Side-chain replacements in a nanobody against an Acinetobacter DNA-binding protein

Target, a DNA-binding protein from Acinetobacter: MSACLIKVSEFIKRVYGEHEATPPTRQTIVRQCRLGLIPAEQKGKLWYIKWNIYQKQTGDDLVDKVLGS

Starting nanobody (both chains are numbered sequentially): QVQLQESGGGLEQAGDSLRLSCAASGLTFGVSVTGWFRQAPGKEREFVAYISWDGGSTYYTNSVKGRFTISRDNAKNTVYLQMNSLKPEDTAVYYCARLDITYTGDERESSLYWGQGTQVTVSS

Predicted complex (target, then binder):
């Protein structure tokens, strides 16, 4: 299964673009990537989110919280 | 804030099909994922399937792959579990659960919501 890298701007669209709330700024998401809160990698000055890993991680978090592991 | 209601359970014979529904109300959308879990009498609760908020990622436990399909209908705020080729070992109470994830400053926060369950019984 190949990794799917997306730009921070595309992540914001996918995660927040369907909601009426004000989305976070690009700088906020970049900081979260640097802190390891969002699976990502840096290529030069730009950050890219590992979208497949992000979605798998959120599903695994659900399973862990429900099953207590 | 978020309330989940399962429906669609019942008594079926082996080989039959059944569709479970998990309707959500009171929603604010962030990053979320919804899944189905089940617990058979005398056994531990187990994972069945999950689906991401946008429907782009699905994952199934091995024993249901090829037989069960998880899907969502955003217009109805409902997640479905289509159960085909039912087997007696599928007998269980089925629960839907939803995890909402919010990023607040330096922290990742999550809220877990859980339904009341719906009984599925499969006779041989």
């Amino acid at each position: 299964m190949s990794a799917c890298l997306i730009k921070v701007s595309e992540f914001i669209k996918r995660v927040y673009g369907e909601h009426e709330a004000t989305p976070p700024t690009r700088q906020t998401i970049v900081r979260q990537c640097r802190l390891g809160l969002i699976p990502a990698e840096q290529k030069g000055k730009l950050w890219y989110i590992k979208w497949n890993i992000y979605q798998k991680q959120t599903g695994d978090d659900l399973v862990d919280k429900v099953l207590g592991s | 804030q978020v309330q989940l209601q399962e429906s669609g359970g019942g008594l079926e014979q082996a080989g039959d099909s059944l569709r479970l529904s998990c309707a959500a109300s009171g929603l604010t959308f962030g990053v979320s994922v919804t899944g189905w879990f089940r617990q058979a009498p005398g056994k531990e609760r187990e994972f069945v399937a999950y689906i991401s908020w946008d429907g782009g990622s699905t994952y199934y436990t091995n024993s249901v792959k090829g037989r069960f399909t998880i899907s969502r209908d955003n217009a109805k705020n409902t997640v479905y579990l289509q159960m085909n080729s039912l087997k007696p070992e599928d007998t269980a109470v089925y629960y839907c659960a939803r995890l909402d994830i919010t990023y607040t400053g330096d922290e990742r926060e999550s809220s877990l919501y859980w339904g009341q369950g719906t009984q599925v019984t499969v006779s041989s």

All structures and binding effects described here were computed, not measured.

1. After the replacements S57F in CDR2 and Y103N in CDR3, the binder showed a predicted gain in affinity over the starting design. F57 extended its position's contact from target Q55 to K56 as well. Y103 had rested against target Q32, L37, I38 and Y54, whereas the smaller N103 hydrogen-bonded to Y16, Q32 and Y54. Added surface and better polar pairing may each have helped, but their shares could not be separated. The pair was kept in the reference, the best design so far.

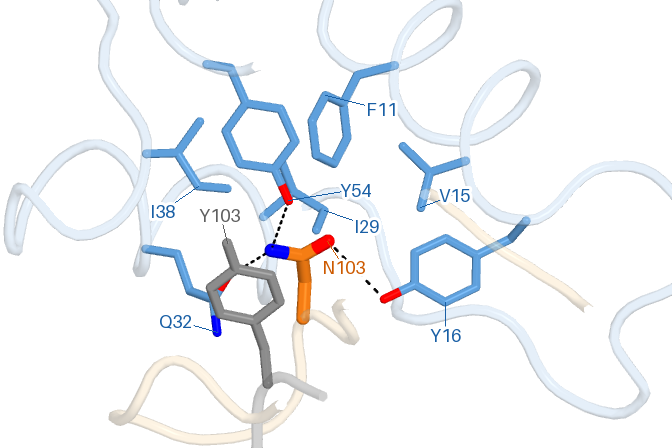
Y103N near target Y16, Q32 and Y54, with the old side chain gray, the new one orange and target residues blue. Only one of the repeated predictions is pictured each time, with dashes for its possible hydrogen bonds; the text goes by what most predictions agree on, which may be fewer bonds.

2. The V31Y variant, altered in CDR1, looked like a better binder than the reference in the prediction. Valine had reached only target V15. Tyrosine kept that contact, spread across W51, Y54, Q55 and T58, and hydrogen-bonded to T58. Filling this partly aromatic surface apparently outweighed the loss of hydrogen bonds from binder S52 and D54 to target Q55. Y31 was carried forward.

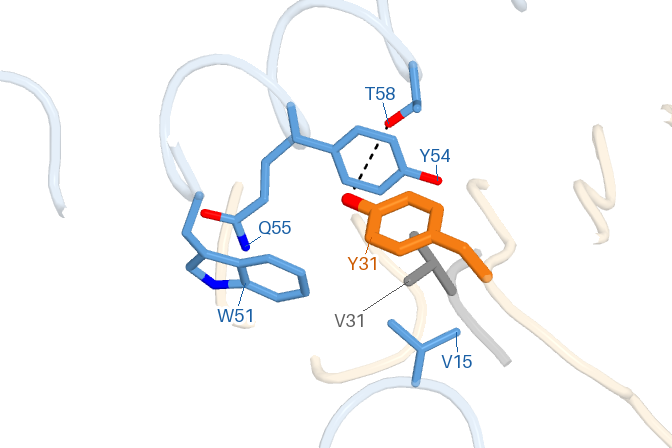
V31Y among target V15, W51, Y54, Q55 and T58.

3. Y59F, in CDR2, was predicted to be indistinguishable from the reference. Both rings lay against target K56, suggesting that the tyrosine hydroxyl contributed little. The reference kept Y59.

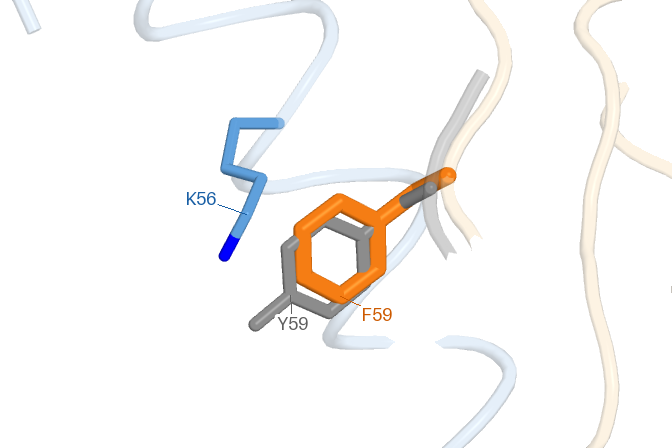
Y59F beside target K56.

4. Modelled against the target, the CDR3 variant D106T lost affinity. Aspartate had formed a salt bridge with target R31 and touched L35, while the neutral threonine only grazed R31. The missing charge pair was a plausible cause, although binder T28 and F29 also lost their hold on target H19. D106 was retained.

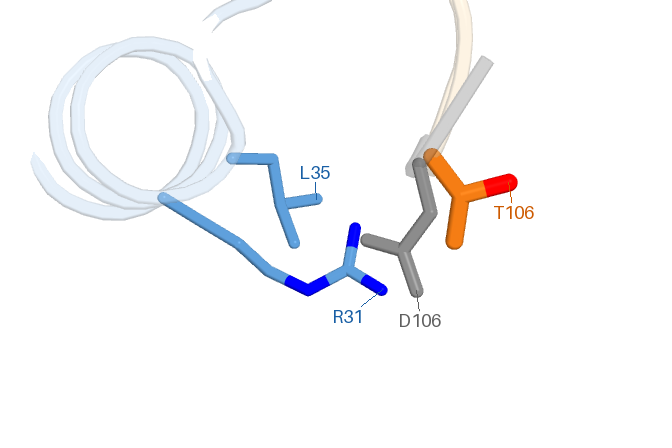
D106T near target R31 and L35.

5. With S110P in CDR3, computed binding was weaker than that of the reference. Proline made fuller contact with target K65 than serine had, but in CDR1, T28 lost its backbone hydrogen bond to target H19 and F29 left Y16 and A21. Proline restricts the backbone and may have shifted the binder's fit. It was not adopted.

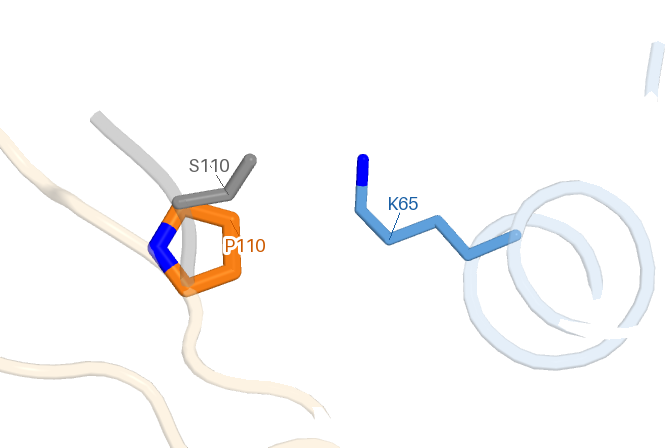
S110P beside target K65.

6. Relative to the reference, G56S in CDR2 made the predicted interaction neither stronger nor weaker. Serine hydrogen-bonded to target Q55, which glycine had scarcely reached, while binder Y31 lost its bond to target T58. The two changes may have cancelled, and the reference stood.

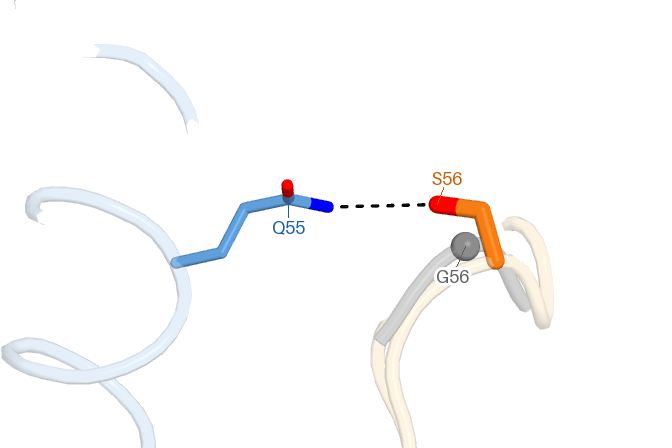
G56S beside target Q55.

7. After Y31L in CDR1 and R98I in CDR3, the binder showed a large predicted loss in affinity. Leucine touched target V15 and H19 but gave up the tyrosine's contacts with W51, Y54, Q55 and T58. Binder position 98 only skirted target L62 with either side chain. Step 2 made the missing ring the likelier cause, though an effect of R98I on the loop could not be excluded. Neither replacement was kept.

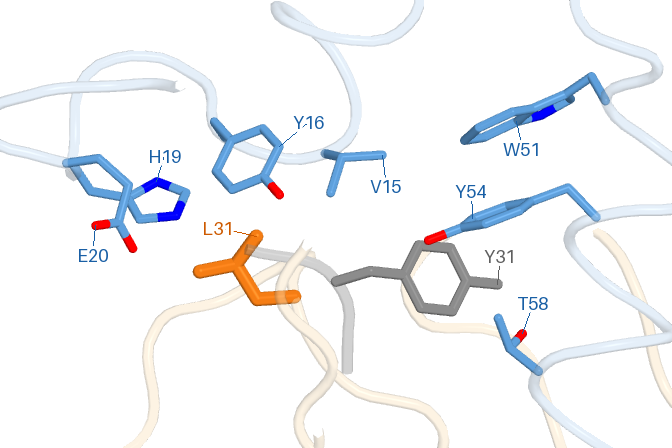
Y31L near target V15, H19, W51, Y54 and T58.

8. The variant combining T34I in CDR1 with F57T in CDR2 looked like a far worse binder than the reference when modelled. Threonine at 57 hydrogen-bonded to target Q55 but no longer covered Q55 and K56 as the ring had. Binder residue 34 remained marginal to target L62, and CDR1 lost contacts with Y16 and H19. Either the lost ring or a disturbance from I34 could have been responsible, and both replacements were discarded.

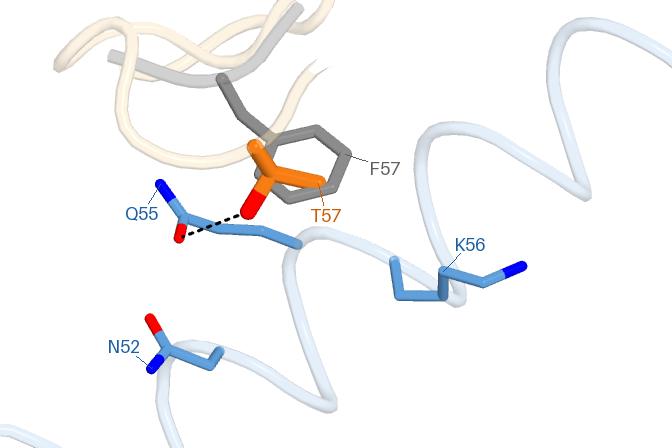
F57T near target N52, Q55 and K56.

9. E107R, in CDR3, was predicted to bind more loosely than the reference. Glutamate had lightly brushed target Q32 and L37. Arginine instead lay against Y54 and Q57 and formed a salt bridge with D61, already the partner of binder R108. Meanwhile, binder T28 and F29 lost contacts around target H19, so the new charge pair may have come at the expense of the overall fit. E107 stayed.

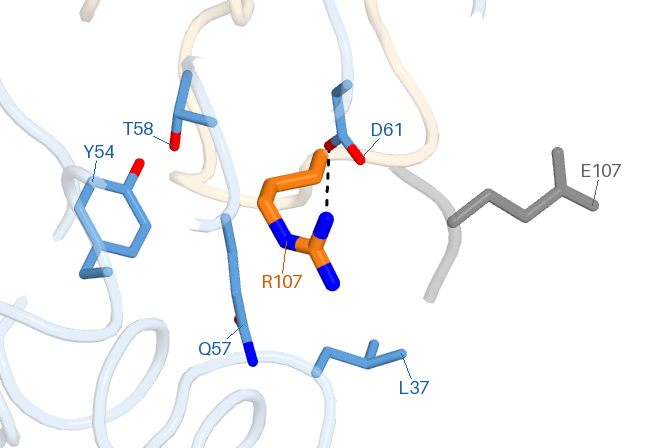
E107R near target L37, Y54, Q57 and D61, with the old binder laid onto the new pose.

10. The variant carrying F57L in CDR2 and R108K in CDR3 showed a loss in computed affinity. Leucine kept contact with target Q55 but not K56. Lysine preserved the salt bridge to target D61 without arginine's additional packing, and binder Y50 lost its hydrogen bond to the target K56 backbone. As in step 8, the result was consistent with a preference for a ring at 57 but did not isolate it. The pair was dropped.

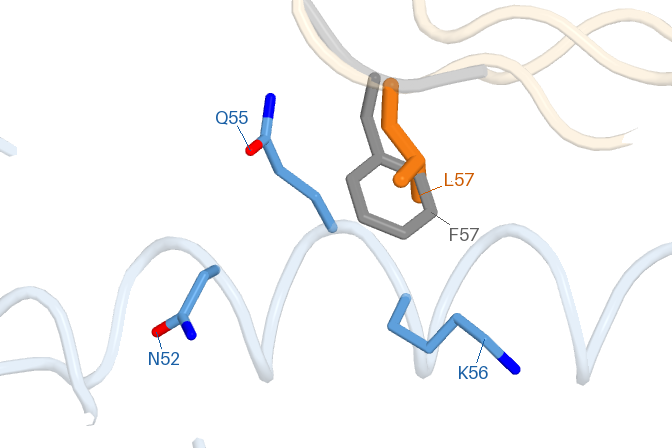
F57L near target N52, Q55 and K56.

11. L112W, in CDR3, gave weaker predicted binding than the reference. Tryptophan met the same target residues as leucine, K65 and V66, so the local contacts did not explain the decline. The extra bulk may have displaced the binder, since T28 and F29 lost contacts with target H19, Y16 and A21. Leucine was retained.

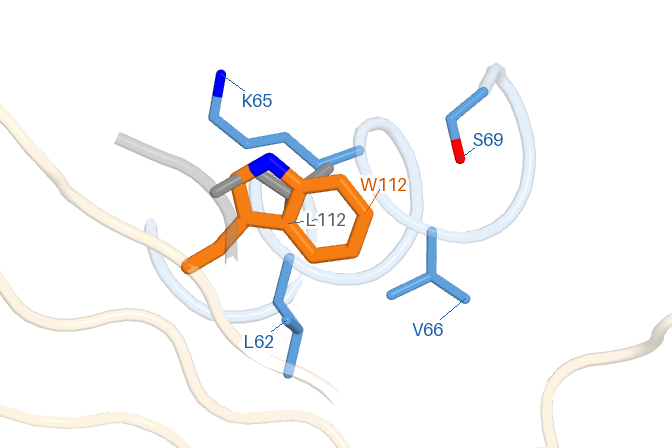
L112W beside target K65 and V66.

12. Relative to the reference, N103F in CDR3 weakened the modelled interaction. Asparagine had nestled against target F11, Y16 and I29 while hydrogen-bonding to Y16 and Q32. Phenylalanine touched I29, Q32 and I38 but lost those bonds. Despite its hydrophobic neighbours, this site appeared to suit a compact amide better than a ring, in agreement with step 1. N103 remained.

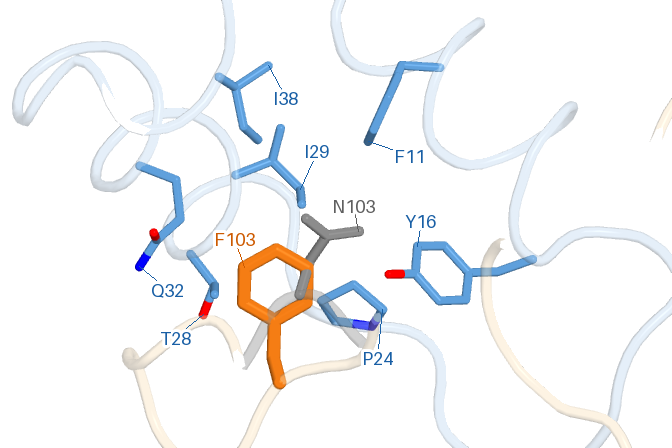
N103F among target F11, Y16, I29, Q32 and I38.

13. After Y50I in CDR2, the binder showed a predicted loss in affinity. Isoleucine preserved the contacts with target G59 and V63 but could not replace the tyrosine's hydrogen bonds to D60 and the K56 backbone. Unlike the hydroxyl at binder position 59, this one seemed to matter, and Y50 was kept.

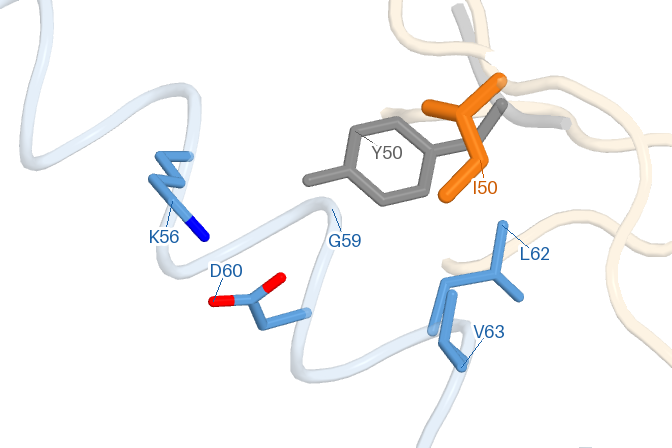
Y50I near target K56, G59, D60 and V63.

14. The CDR2 variant Y59H looked like neither a better nor a worse binder than the reference in the prediction. Histidine lost the contact with target K56 and found no lasting alternative. Together with step 3, this suggested that position 59 contributed little. The reference was unchanged.

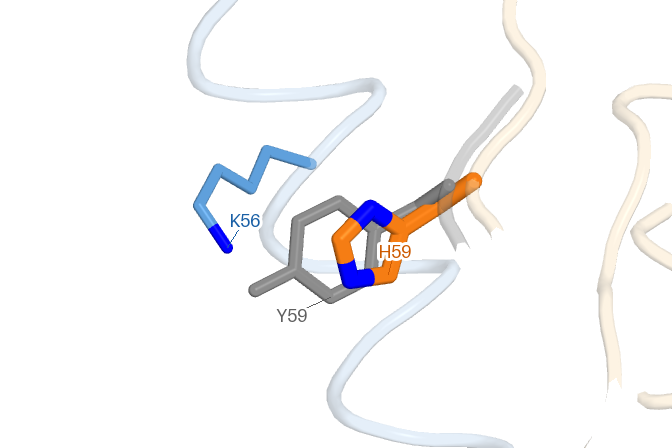
Y59H near target K56.

15. L99Q, in CDR3, was computed to bind less tightly than the reference. Leucine had fitted against target D61, L62 and K65. Glutamine still touched L62 and hydrogen-bonded to D61 and K65, but binder L112 lost contact with K65. The new bonds probably did not repay the cost of shielding an amide from water and giving up nonpolar contact. L99 was retained.

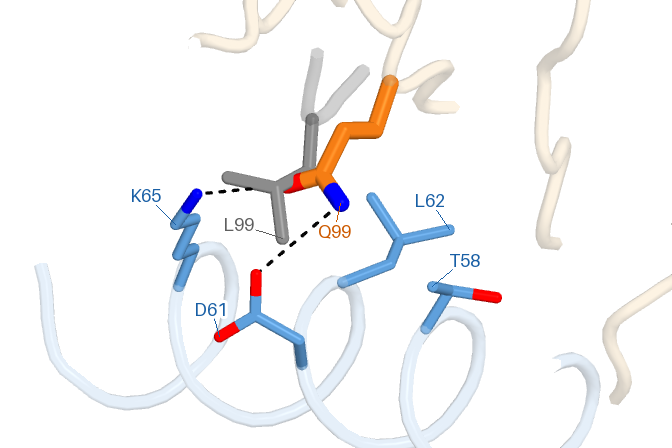
L99Q among target D61, L62 and K65.

16. Modelled against the target, the CDR3 variant R108P gained affinity. Arginine's salt bridge to target D61 disappeared, and proline settled against Q32 and L37 instead. The surrounding loop adjusted: binder N103 gained a backbone hydrogen bond to target Q32, T104 reached P24, and D106 exchanged its salt bridge with R31 for a backbone hydrogen bond. Proline may have stabilized a closer-fitting loop, in which neither salt bridge was needed. P108 entered the reference.

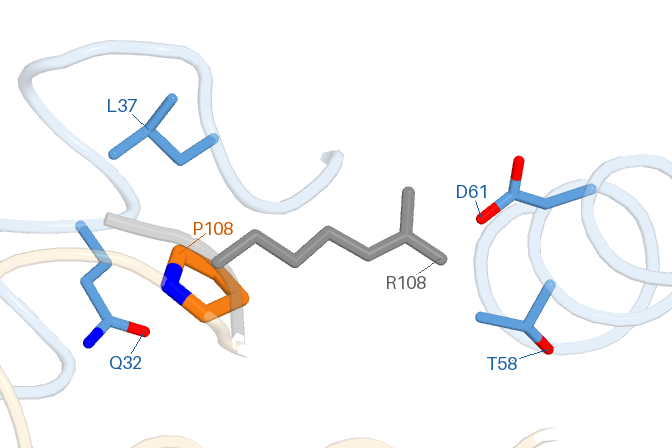
R108P near target Q32, L37 and D61.

17. With G105P in CDR3, predicted binding was far weaker than that of the reference. Glycine had made a backbone hydrogen bond to target Q32. Proline touched P24 but lost that bond, and binder F29 and W53 also shed contacts. Proline lacks a backbone NH and cannot adopt many of glycine's conformations, either of which could account for the result. G105 was kept.

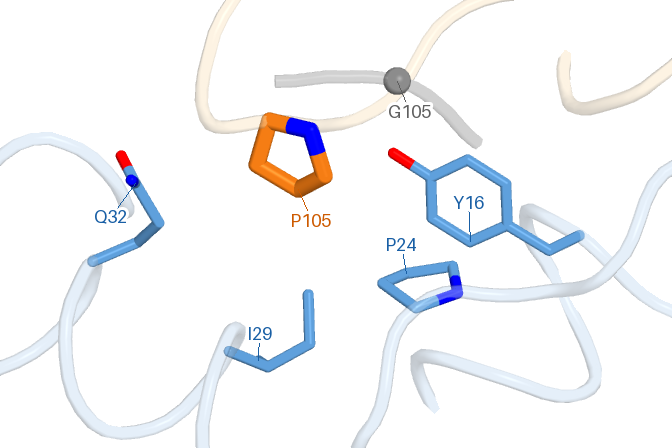
G105P near target P24 and Q32, with the old binder laid onto the new pose.

The best design overall was that of step 16, carrying V31Y, S57F, Y103N and R108P. It was predicted to bind far better than the starting nanobody, with a confidently modelled interface.

Final sequence: QVQLQESGGGLEQAGDSLRLSCAASGLTFGYSVTGWFRQAPGKEREFVAYISWDGGFTYYTNSVKGRFTISRDNAKNTVYLQMNSLKPEDTAVYYCARLDITNTGDEPESSLYWGQGTQVTVSS

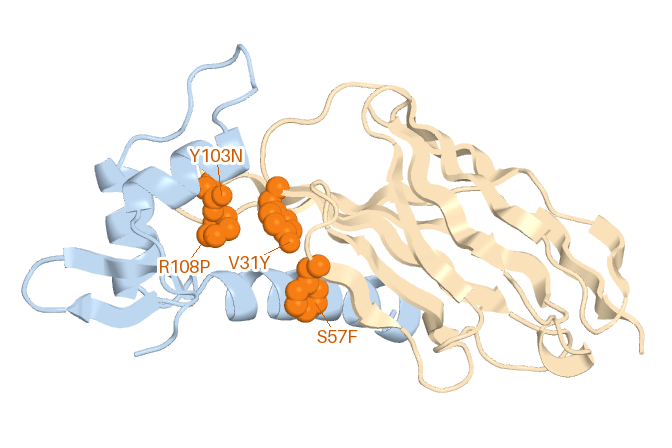
The final complex, with the target pale blue, the binder pale orange and the side chains that differ from the start shown as orange spheres.

For this target, the predictions favored a large aromatic side chain at binder position 31, spanning target V15, W51, Y54, Q55 and T58. They favored tyrosine at 50, bonded to target K56 and D60, and, less certainly, phenylalanine at 57 over Q55 and K56. The target helix bearing L62, V63, K65 and V66 was covered by binder L99 and L112, where leucine was preferred to the alternatives tried, and by the untested framework residues F37, F47 and W114.

Around target Y16, Q32 and L37, the predictions favored a closely fitted CDR3, with a small amide at 103, glycine at 105 and proline at 108. Aspartate was preferred to threonine at 106, although its salt bridge did not persist. Binder positions 56 and 59 tolerated the replacements tried.

The predictions argued against a ring at binder position 103, extra bulk at 112, glutamine at 99, arginine at 107 and proline at 105 or 110. A new hydrogen bond or salt bridge was not enough by itself. Many variants predicted to be weaker also loosened the hold of binder T28 and F29 on target Y16, H19 and A21, which suggested that a replacement should fit its own site while leaving that edge of the interface in place.